# Substitutions in a minibinder against a bacterial DUF3846 domain-containing protein

The binder covers a largely helical surface of a bacterial DUF3846 domain-containing protein, where aliphatic and aromatic side chains lie alongside several acidic ones.

Target sequence: MDQEEKVLCGSCAYTQKYYLNEEFASLPEGIKNELKIMCVLYTEDVGGTLTLIFDEEGSLQFQTAADEGDLLYDDIGSVLKIKQLQQTKQELLESLEMYYRVFFLGEALSEDDLED

Starting binder, 94 residues: NKELSEEELNKKYIRLFKKMLRKVKKIMKEEGVSEKKIDEIIEEMEKEFNEVKKTYPSGALVLLIMLAKLYKRAGKSKKLKKLVKEFLELLPKQ

Backbone model:
């Protein structure tokens, strides 16, 4: 039943690694680079982990976390930085939501099927 | 063995954006949108394109953003939504 959440990408300060879900590997390099820059700069600034994930409606969500022993993690700064990214990167985020809804959820095709 | 530079790719995406706008104008005219409203929409999209280009260095991302803006403008227009999908299909495998 889970038409579900689908991870787009993530960054982890503890391992110093970024990953992109292979299902999005065909995106142009310039788009993938912008995602990487945004995610890596977040975890370099705030620490912890950041995961971008599409929910079942195709909206892109930011999931953050920190290890229990991370005494340097700024929970308030995390919330403020995420809000800032959602505002300053709104056009990037909205364009990826549309891309996902069209290609992965079939939004444009579903409207054609409902023509009658 | 040719590799397109970032600048050459960006010029390609600019040409694609201009091609997209010509098709948008044609579709809107066919759907009965007034010439005045069409001119307003095209002018807005050209302004948005120039502003988005200032923010993002990648022409592919600029085009993706402009396609998302067109998709919002399409409303119930099936031809405009189909146009968006056609241009989106040009982005993967670039």
């Amino acid at each position: 039943m889970d038409q579900e959440e689908k991870v787009l990408c993530g960054s982890c300060a503890y391992t110093q690694k970024y990953y992109l879900n292979e299902e999005f590997a065909s995106l142009p390099e310039g788009i993938k680079n912008e995602l990487k820059i945004m995610c890596v700069l977040y975890t370099e600034d705030v620490g912890g982990t950041l995961t971008l994930i599409f929910d079942e409606e195709g909206s892109l969500q930011f999931q953050t976390a920190a290890d229990e022993g991370d005494l340097l993690y700024d929970d308030i700064g995390s919330v403020l930085k995420i809000k800032q990214l959602q505002q300053t990167k709104q056009e990037l985020l909205e364009s990826l939501e549309m891309y996902y809804r069209v290609f992965f959820l079939g939004e444009a095709l579903s409207e054609d099927d409902l023509e009658d | 063995n040719k590799e397109l530079s970032e600048e050459e790719l960006n010029k390609k995406y600019i040409r694609l954006f201009k091609k997209m706008l010509r098709k948008v104008k044609k579709i809107m005219k066919e759907e009965g949108v007034s010439e005045k409203k069409i001119d307003e929409i095209i002018e807005e999209m050209e302004k948005e394109f120039n502003e988005v280009k200032k923010t993002y260095p990648s022409g592919a991302l600029v085009l993706l953003i402009m396609l998302a803006k067109l998709y919002k403008r399409a409303g119930k227009s099936k031809k405009l939504k189909k146009l968006v999908k056609e241009f989106l299909e040009l982005l993967p495998k670039q």

All structures and outcomes described here come from computational prediction and assessment of the interface, not from measurement.

At the start, binder helix 3 lies against target Ile31, Leu92, Ser95 and Met98 and forms salt bridges to target Glu91 and Glu94. Binder helix 4 covers target Val102 and Phe103. Each variant is made from and compared with the current lead, initially this design.

## Lysine 79 to arginine and lysine 82 to tyrosine

This pair is predicted to be severely damaging. Neither helix 4 position has a stable target contact before or after, yet the binder adopts a different pose. The contacts do not explain why.

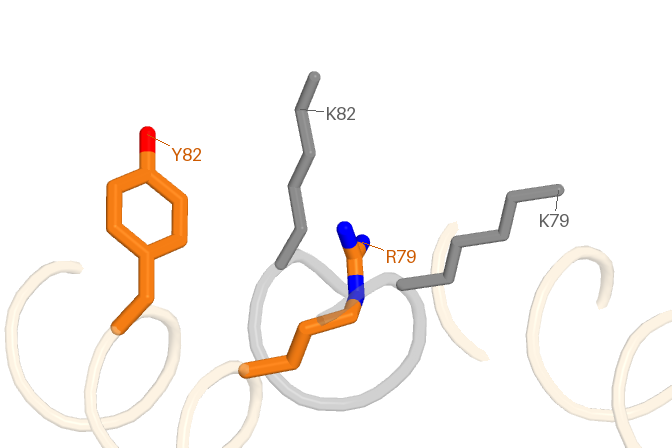
Lysine 79 to arginine and lysine 82 to tyrosine, with the old binder overlaid on the new pose: old side chains are gray, new ones orange, and target residues, otherwise blue, too distant to appear. Dashes in these pictures mark polar contacts in a single prediction; a bond that most other predictions lack is treated as absent in the text.

## Proline 92 to leucine

Leucine here is expected to enhance affinity greatly. At the end of helix 4, the proline touches target Ser26, whereas leucine reaches target Leu27, Tyr99 and Phe103. Burying this hydrophobic cluster probably supplies the gain. The variant becomes the current lead.

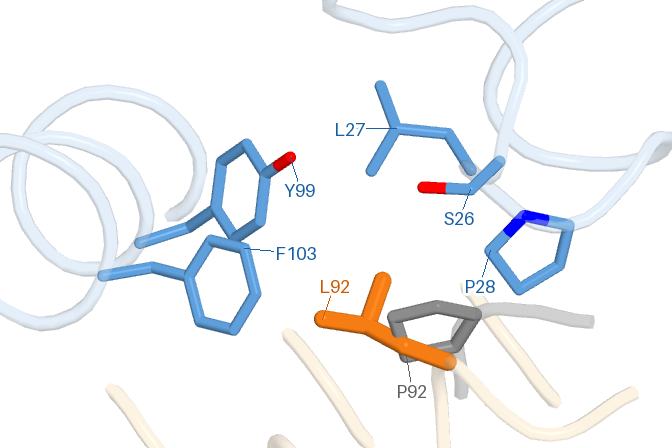
Proline 92 to leucine, with target Ser26, Leu27, Tyr99 and Phe103.

## Alanine 68 to serine

The substitution is predicted to be tolerated, without benefit, and is not kept. Either small side chain on helix 3 fits against target Ser95 and Met98, so the hydroxyl seems to add little. Binder Gln94 loses contact with target Pro28 at no evident cost.

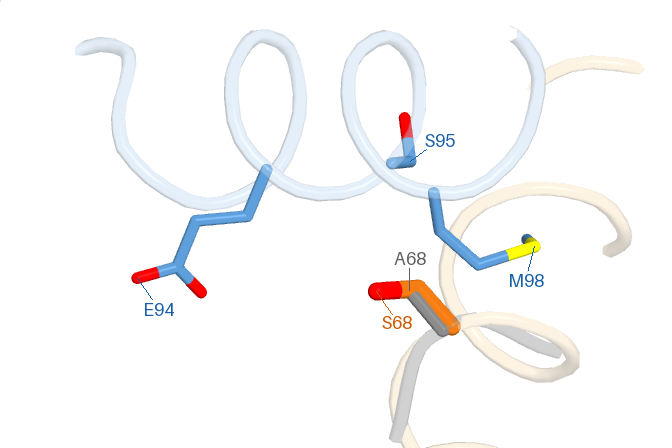
Alanine 68 to serine, beside target Glu94, Ser95 and Met98.

## Leucine 61 to valine and lysine 79 to arginine

The predicted effect is positive. On helix 3, valine retains target Ile31 and Glu34 but gives up target Leu92, which binder Tyr56 and Ile65 now contact. Binder Leu64 also gains target Leu96. The shorter side chain may let its neighbors settle closer, although a contribution from Arg79, which has no lasting target contact, cannot be excluded. Both substitutions enter the current lead.

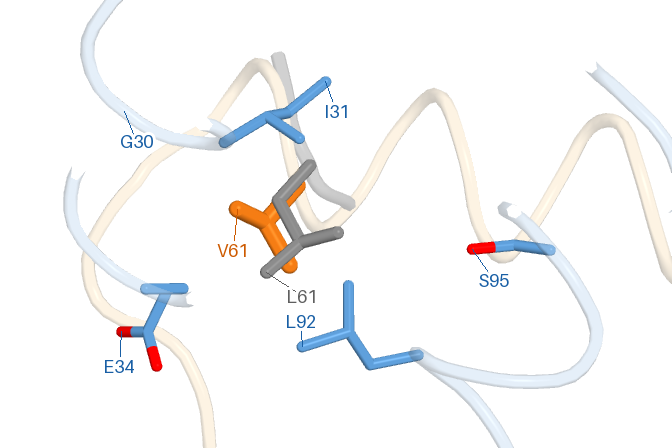
Leucine 61 to valine, with target Ile31, Glu34 and Leu92.

## Leucine 64 to valine

Valine at this helix 3 position is expected to reduce affinity sharply. Leucine spans target Ile31, Ser95 and Leu96, while valine reaches only Ile31. Contacts also shift at binder residues 58, 60 and 61, suggesting that an underfilled site unsettles the helix. The lead keeps leucine.

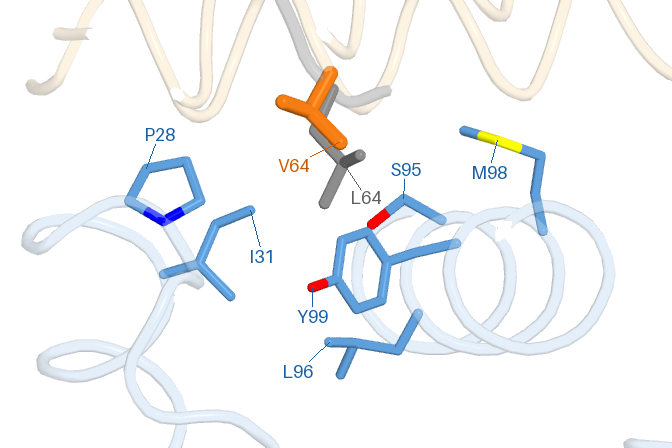
Leucine 64 to valine, facing target Ile31, Ser95 and Leu96.

## Leucine 64 to serine

Serine has a strongly negative predicted effect and is not adopted. It only grazes target Ile31, Ser95 and Met98, and neighboring contacts shift as with valine. A small polar group apparently cannot replace leucine's nonpolar bulk.

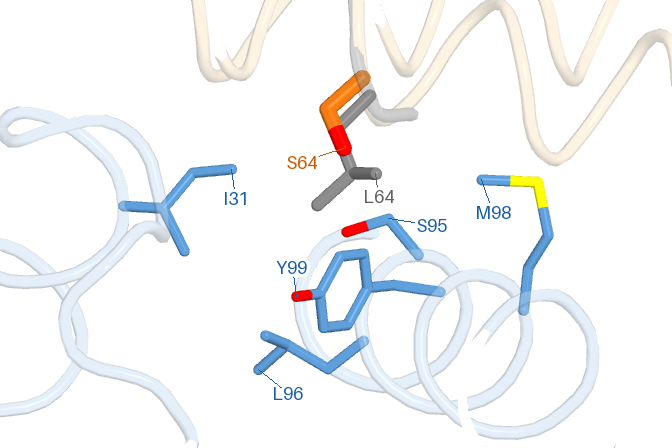
Leucine 64 to serine, with target Ile31, Ser95 and Met98.

## Leucine 64 to aspartate and lysine 69 to arginine

Together these are predicted to be highly damaging, and the lead stands. The binder cannot be placed reliably, so the new contacts are unknown. Burying a charge at leucine's site is a plausible cause, but the variant also alters the residue that forms the salt bridge to target Glu91.

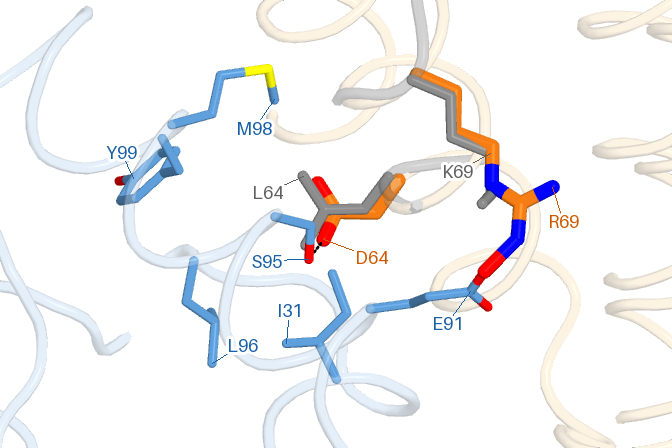
Leucine 64 to aspartate and lysine 69 to arginine, with target Ile31, Glu91 and Leu96.

## Serine 58 to leucine and lysine 72 to tyrosine

A large reduction in affinity is expected, so neither is retained. Binder loop residue 58 still touches target Gly30, but position 72 on helix 3 trades its salt bridge with target Glu94 for contact with Met98. Binder Leu64, Lys85 and Glu89 also lose contacts. The missing charge pair may matter, as may the added bulk in the loop.

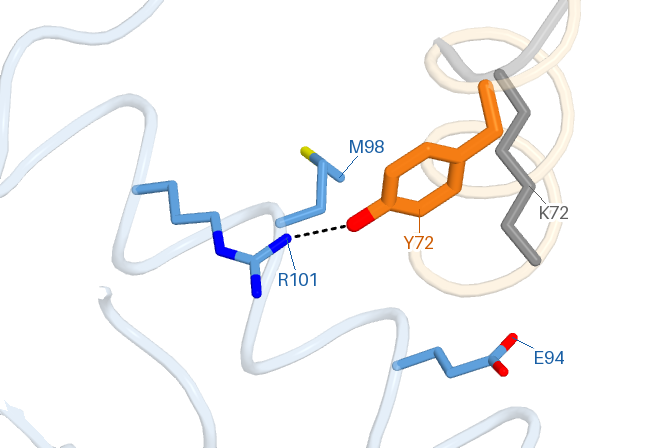
Lysine 72 to tyrosine, near target Glu94, Met98 and Arg101.

## Valine 61 to leucine and leucine 92 to glutamate

The predicted effect is negative, leaving the lead unchanged. Leu61 regains target Leu92, while binder Tyr56, Leu64 and Ile65 lose the contacts they had gained. Glutamate touches target Phe103 and hydrogen-bonds to Tyr99 but misses Leu27. Both the reversed packing and a charge in a hydrophobic cluster could contribute.

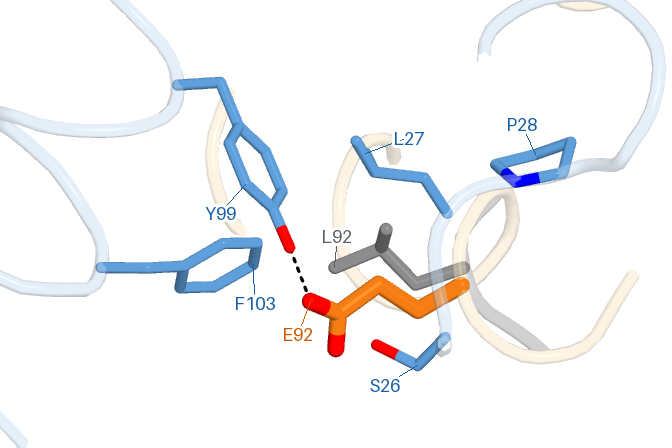
Leucine 92 to glutamate, with target Leu27, Tyr99 and Phe103.

## Lysine 85 to valine

This change is predicted to be neutral and is not carried forward. The helix 4 residue exchanges contact with target Val102 for Leu109, perhaps an even trade of nonpolar surface.

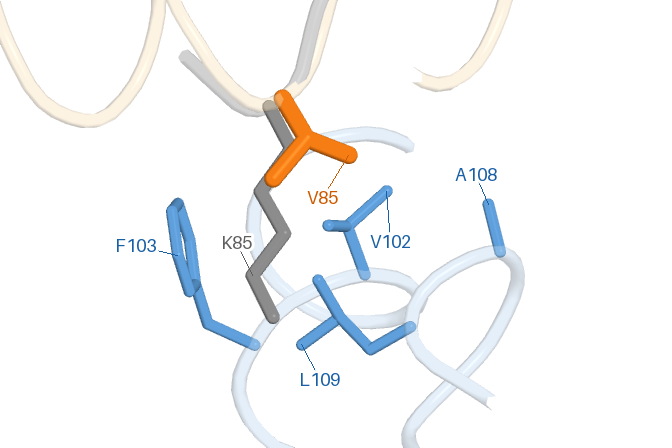
Lysine 85 to valine, beside target Val102 and Leu109.

## Alanine 60 to methionine and alanine 68 to glutamine

The combination is expected to reduce affinity substantially. Met60 keeps target Pro28 but loses Ile31, while Gln68 adds target Glu94 to Ser95 and Met98. Binder Ser58, Leu64 and Leu91 all lose contacts. One or both larger side chains may prop helix 3 away from the target. The lead retains both alanines.

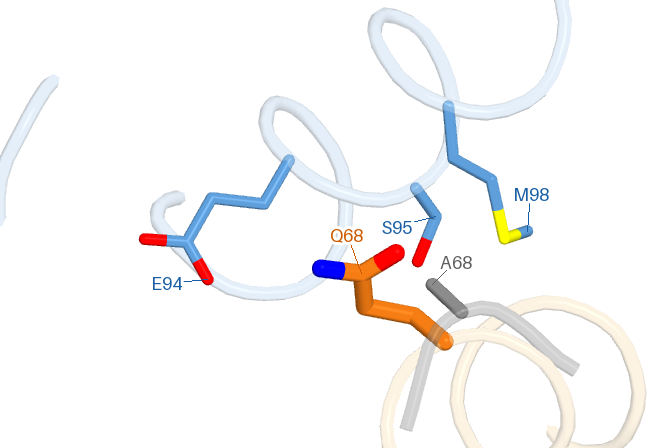
Alanine 68 to glutamine, with target Glu94, Ser95 and Met98.

## Isoleucine 65 to lysine and leucine 92 to alanine

These substitutions are predicted to be very damaging and are dropped. In the lead, Ile65 rests on target Glu91 and Leu92, and binder Leu92 covers target Leu27, Tyr99 and Phe103. The variant yields no dependable binding arrangement, possibly because helices 3 and 4 both lose hydrophobic support.

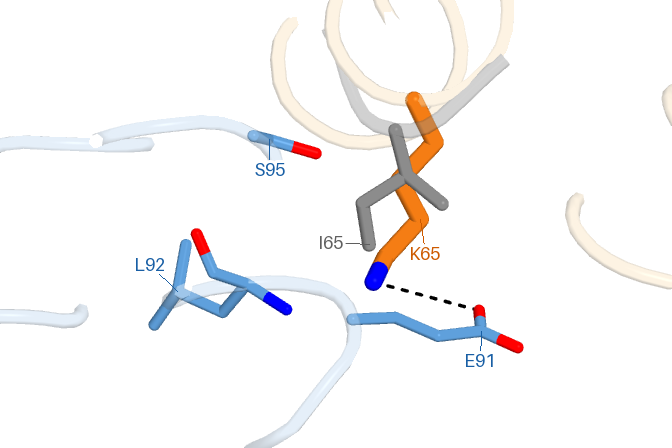
Isoleucine 65 to lysine, with target Glu91, Leu92 and Ser95.

## Glutamate 46 to lysine

The charge reversal is predicted to be tolerated. Neither side chain on helix 2 engages the target consistently, which fits the lack of change. The lead stays the same.

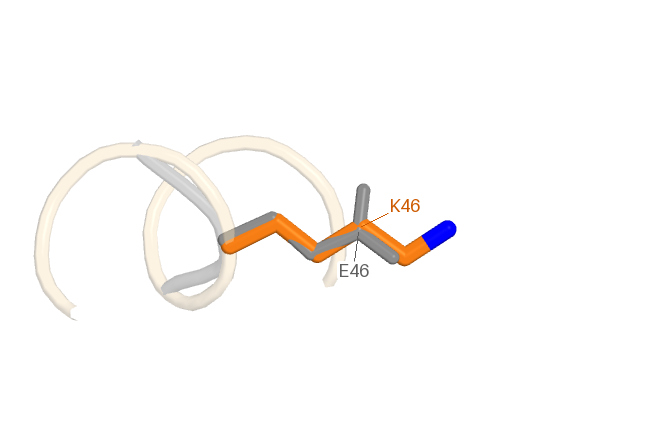
Glutamate 46 to lysine, with no target residue near enough to draw.

## Leucine 64 to tyrosine and lysine 85 to leucine

This pair has a negative predicted effect and is not kept. Tyr64 contacts target Pro28, Ile31, Ser95 and Met98 and hydrogen-bonds to the Ser95 backbone, but misses Leu96. Leu85 adds target Phe103 and Ala108 to Val102. Binder Tyr56 gains a hydrogen bond to target Glu34 but leaves target Leu92, and binder Ser58 and Ala60 also lose contacts. The new interactions apparently fail to repay the disturbed fit.

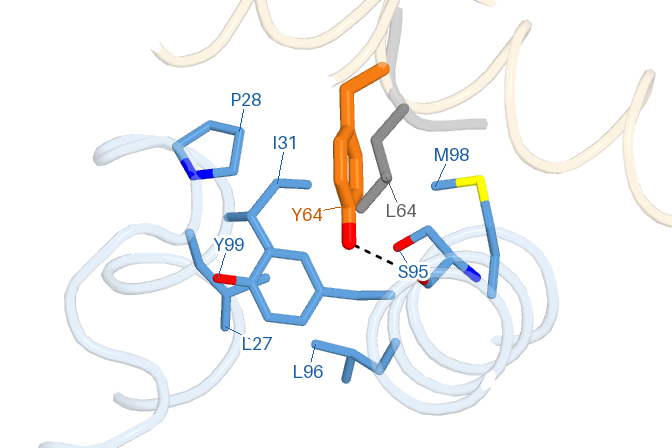
Leucine 64 to tyrosine, among target Pro28, Ile31, Ser95 and Met98.

## Glutamate 89 to arginine

Little change in affinity is expected, and the lead keeps glutamate. Both residues on helix 4 lie against target Phe103, suggesting that the contact depends on their aliphatic stems more than their charge.

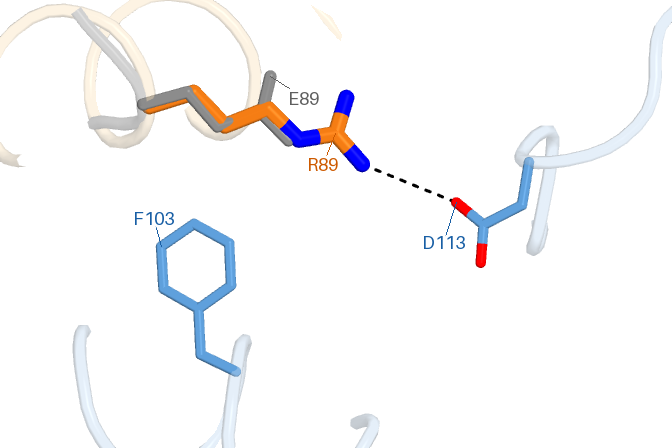
Glutamate 89 to arginine, near target Phe103 and Asp113.

## Tyrosine 56 to aspartate

Aspartate in this binder loop is predicted to be damaging. Tyrosine's contacts with target Glu34 and Leu92 disappear, as does that of binder Val61 with Glu34. Aspartate is probably too short and may be repelled by the glutamate. Tyrosine remains in the lead.

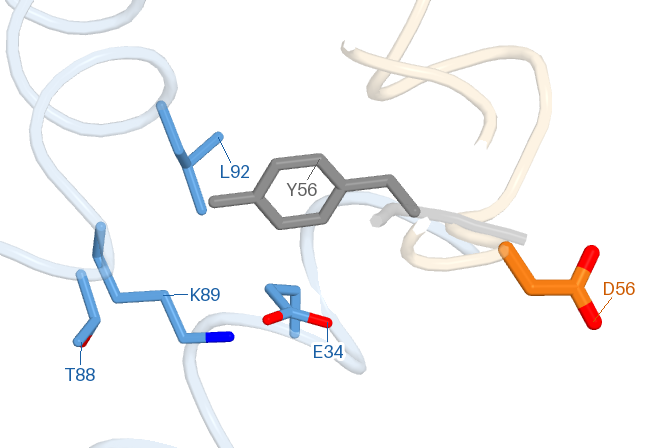
Tyrosine 56 to aspartate, with target Glu34 and Leu92.

## Leucine 64 to histidine

The predicted effect is strongly negative, so histidine is not adopted. It touches target Pro28, Ile31, Ser95 and Tyr99 and, like tyrosine, hydrogen-bonds to the Ser95 backbone. Again target Leu96 is lost, along with contacts from binder Tyr56, Ser58 and Ala60. A polar ring seems a poor match for this site.

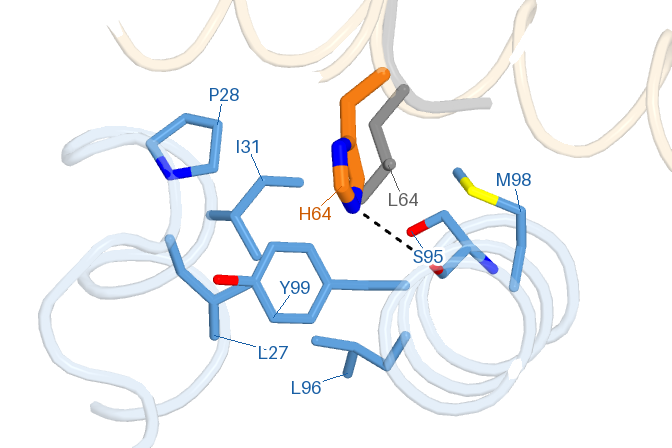
Leucine 64 to histidine, among target Pro28, Ile31, Ser95 and Tyr99.

## Leucine 64 to glutamine and isoleucine 65 to valine

Affinity is expected to fall steeply, and neither substitution is kept. Gln64 retains target Ile31 and Ser95 without Leu96, and Val65 retains target Glu91 without Leu92. Weaker coverage of these target leucines is a likely cause, though the two effects cannot be separated.

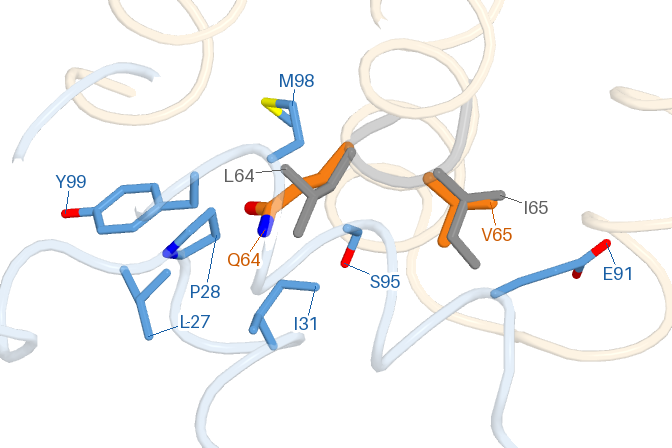
Leucine 64 to glutamine and isoleucine 65 to valine, with target Ile31, Glu91 and Ser95.

## Serine 58 to aspartate

This loop substitution is predicted to be tolerated but does not displace the lead. Aspartate preserves the contact with target Gly30, and binder Val61 parts from target Glu34 with little apparent consequence.

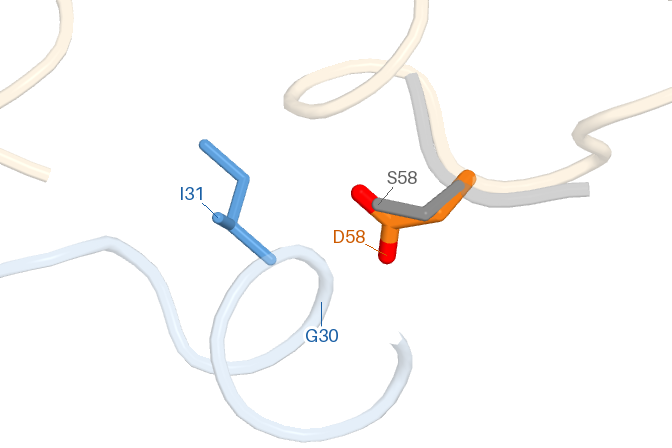
Serine 58 to aspartate, beside target Gly30 and Ile31.

## Proline 92 to leucine, leucine 61 to valine and lysine 79 to arginine combined

The best design overall carries these three substitutions and is predicted to be far better than the start, with a confidently modelled interface.

Final binder: NKELSEEELNKKYIRLFKKMLRKVKKIMKEEGVSEKKIDEIIEEMEKEFNEVKKTYPSGAVVLLIMLAKLYKRAGKSKRLKKLVKEFLELLLKQ

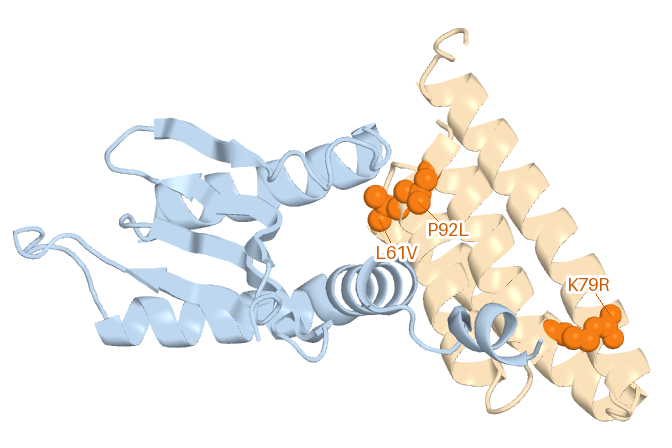
The final complex, with the target pale blue, the binder pale orange and side chains that differ from the start as orange spheres.

## What this target wants from a binder

The predictions favor leucine at two binder positions: 64, against target Ile31, Ser95 and Leu96, and 92, against target Leu27, Tyr99 and Phe103. Every variant replacing Leu64 fares worse, even those adding a hydrogen bond. Tyrosine is favored over aspartate at binder position 56.

Evidence from paired substitutions is less direct, but supports binder Val61 and Ile65, small residues at 60 and 68, and lysines at 69 and 72 opposite target Glu91 and Glu94. Binder Tyr71 and Leu88 cover target Met98 and Val102, although their importance is untested. Binder positions 46, 58, 85 and 89 accept the single changes tried.

The predictions argue against shortening the hydrophobic anchors, making them polar or charged, placing a ring at binder position 64, or crowding the close approach of helix 3.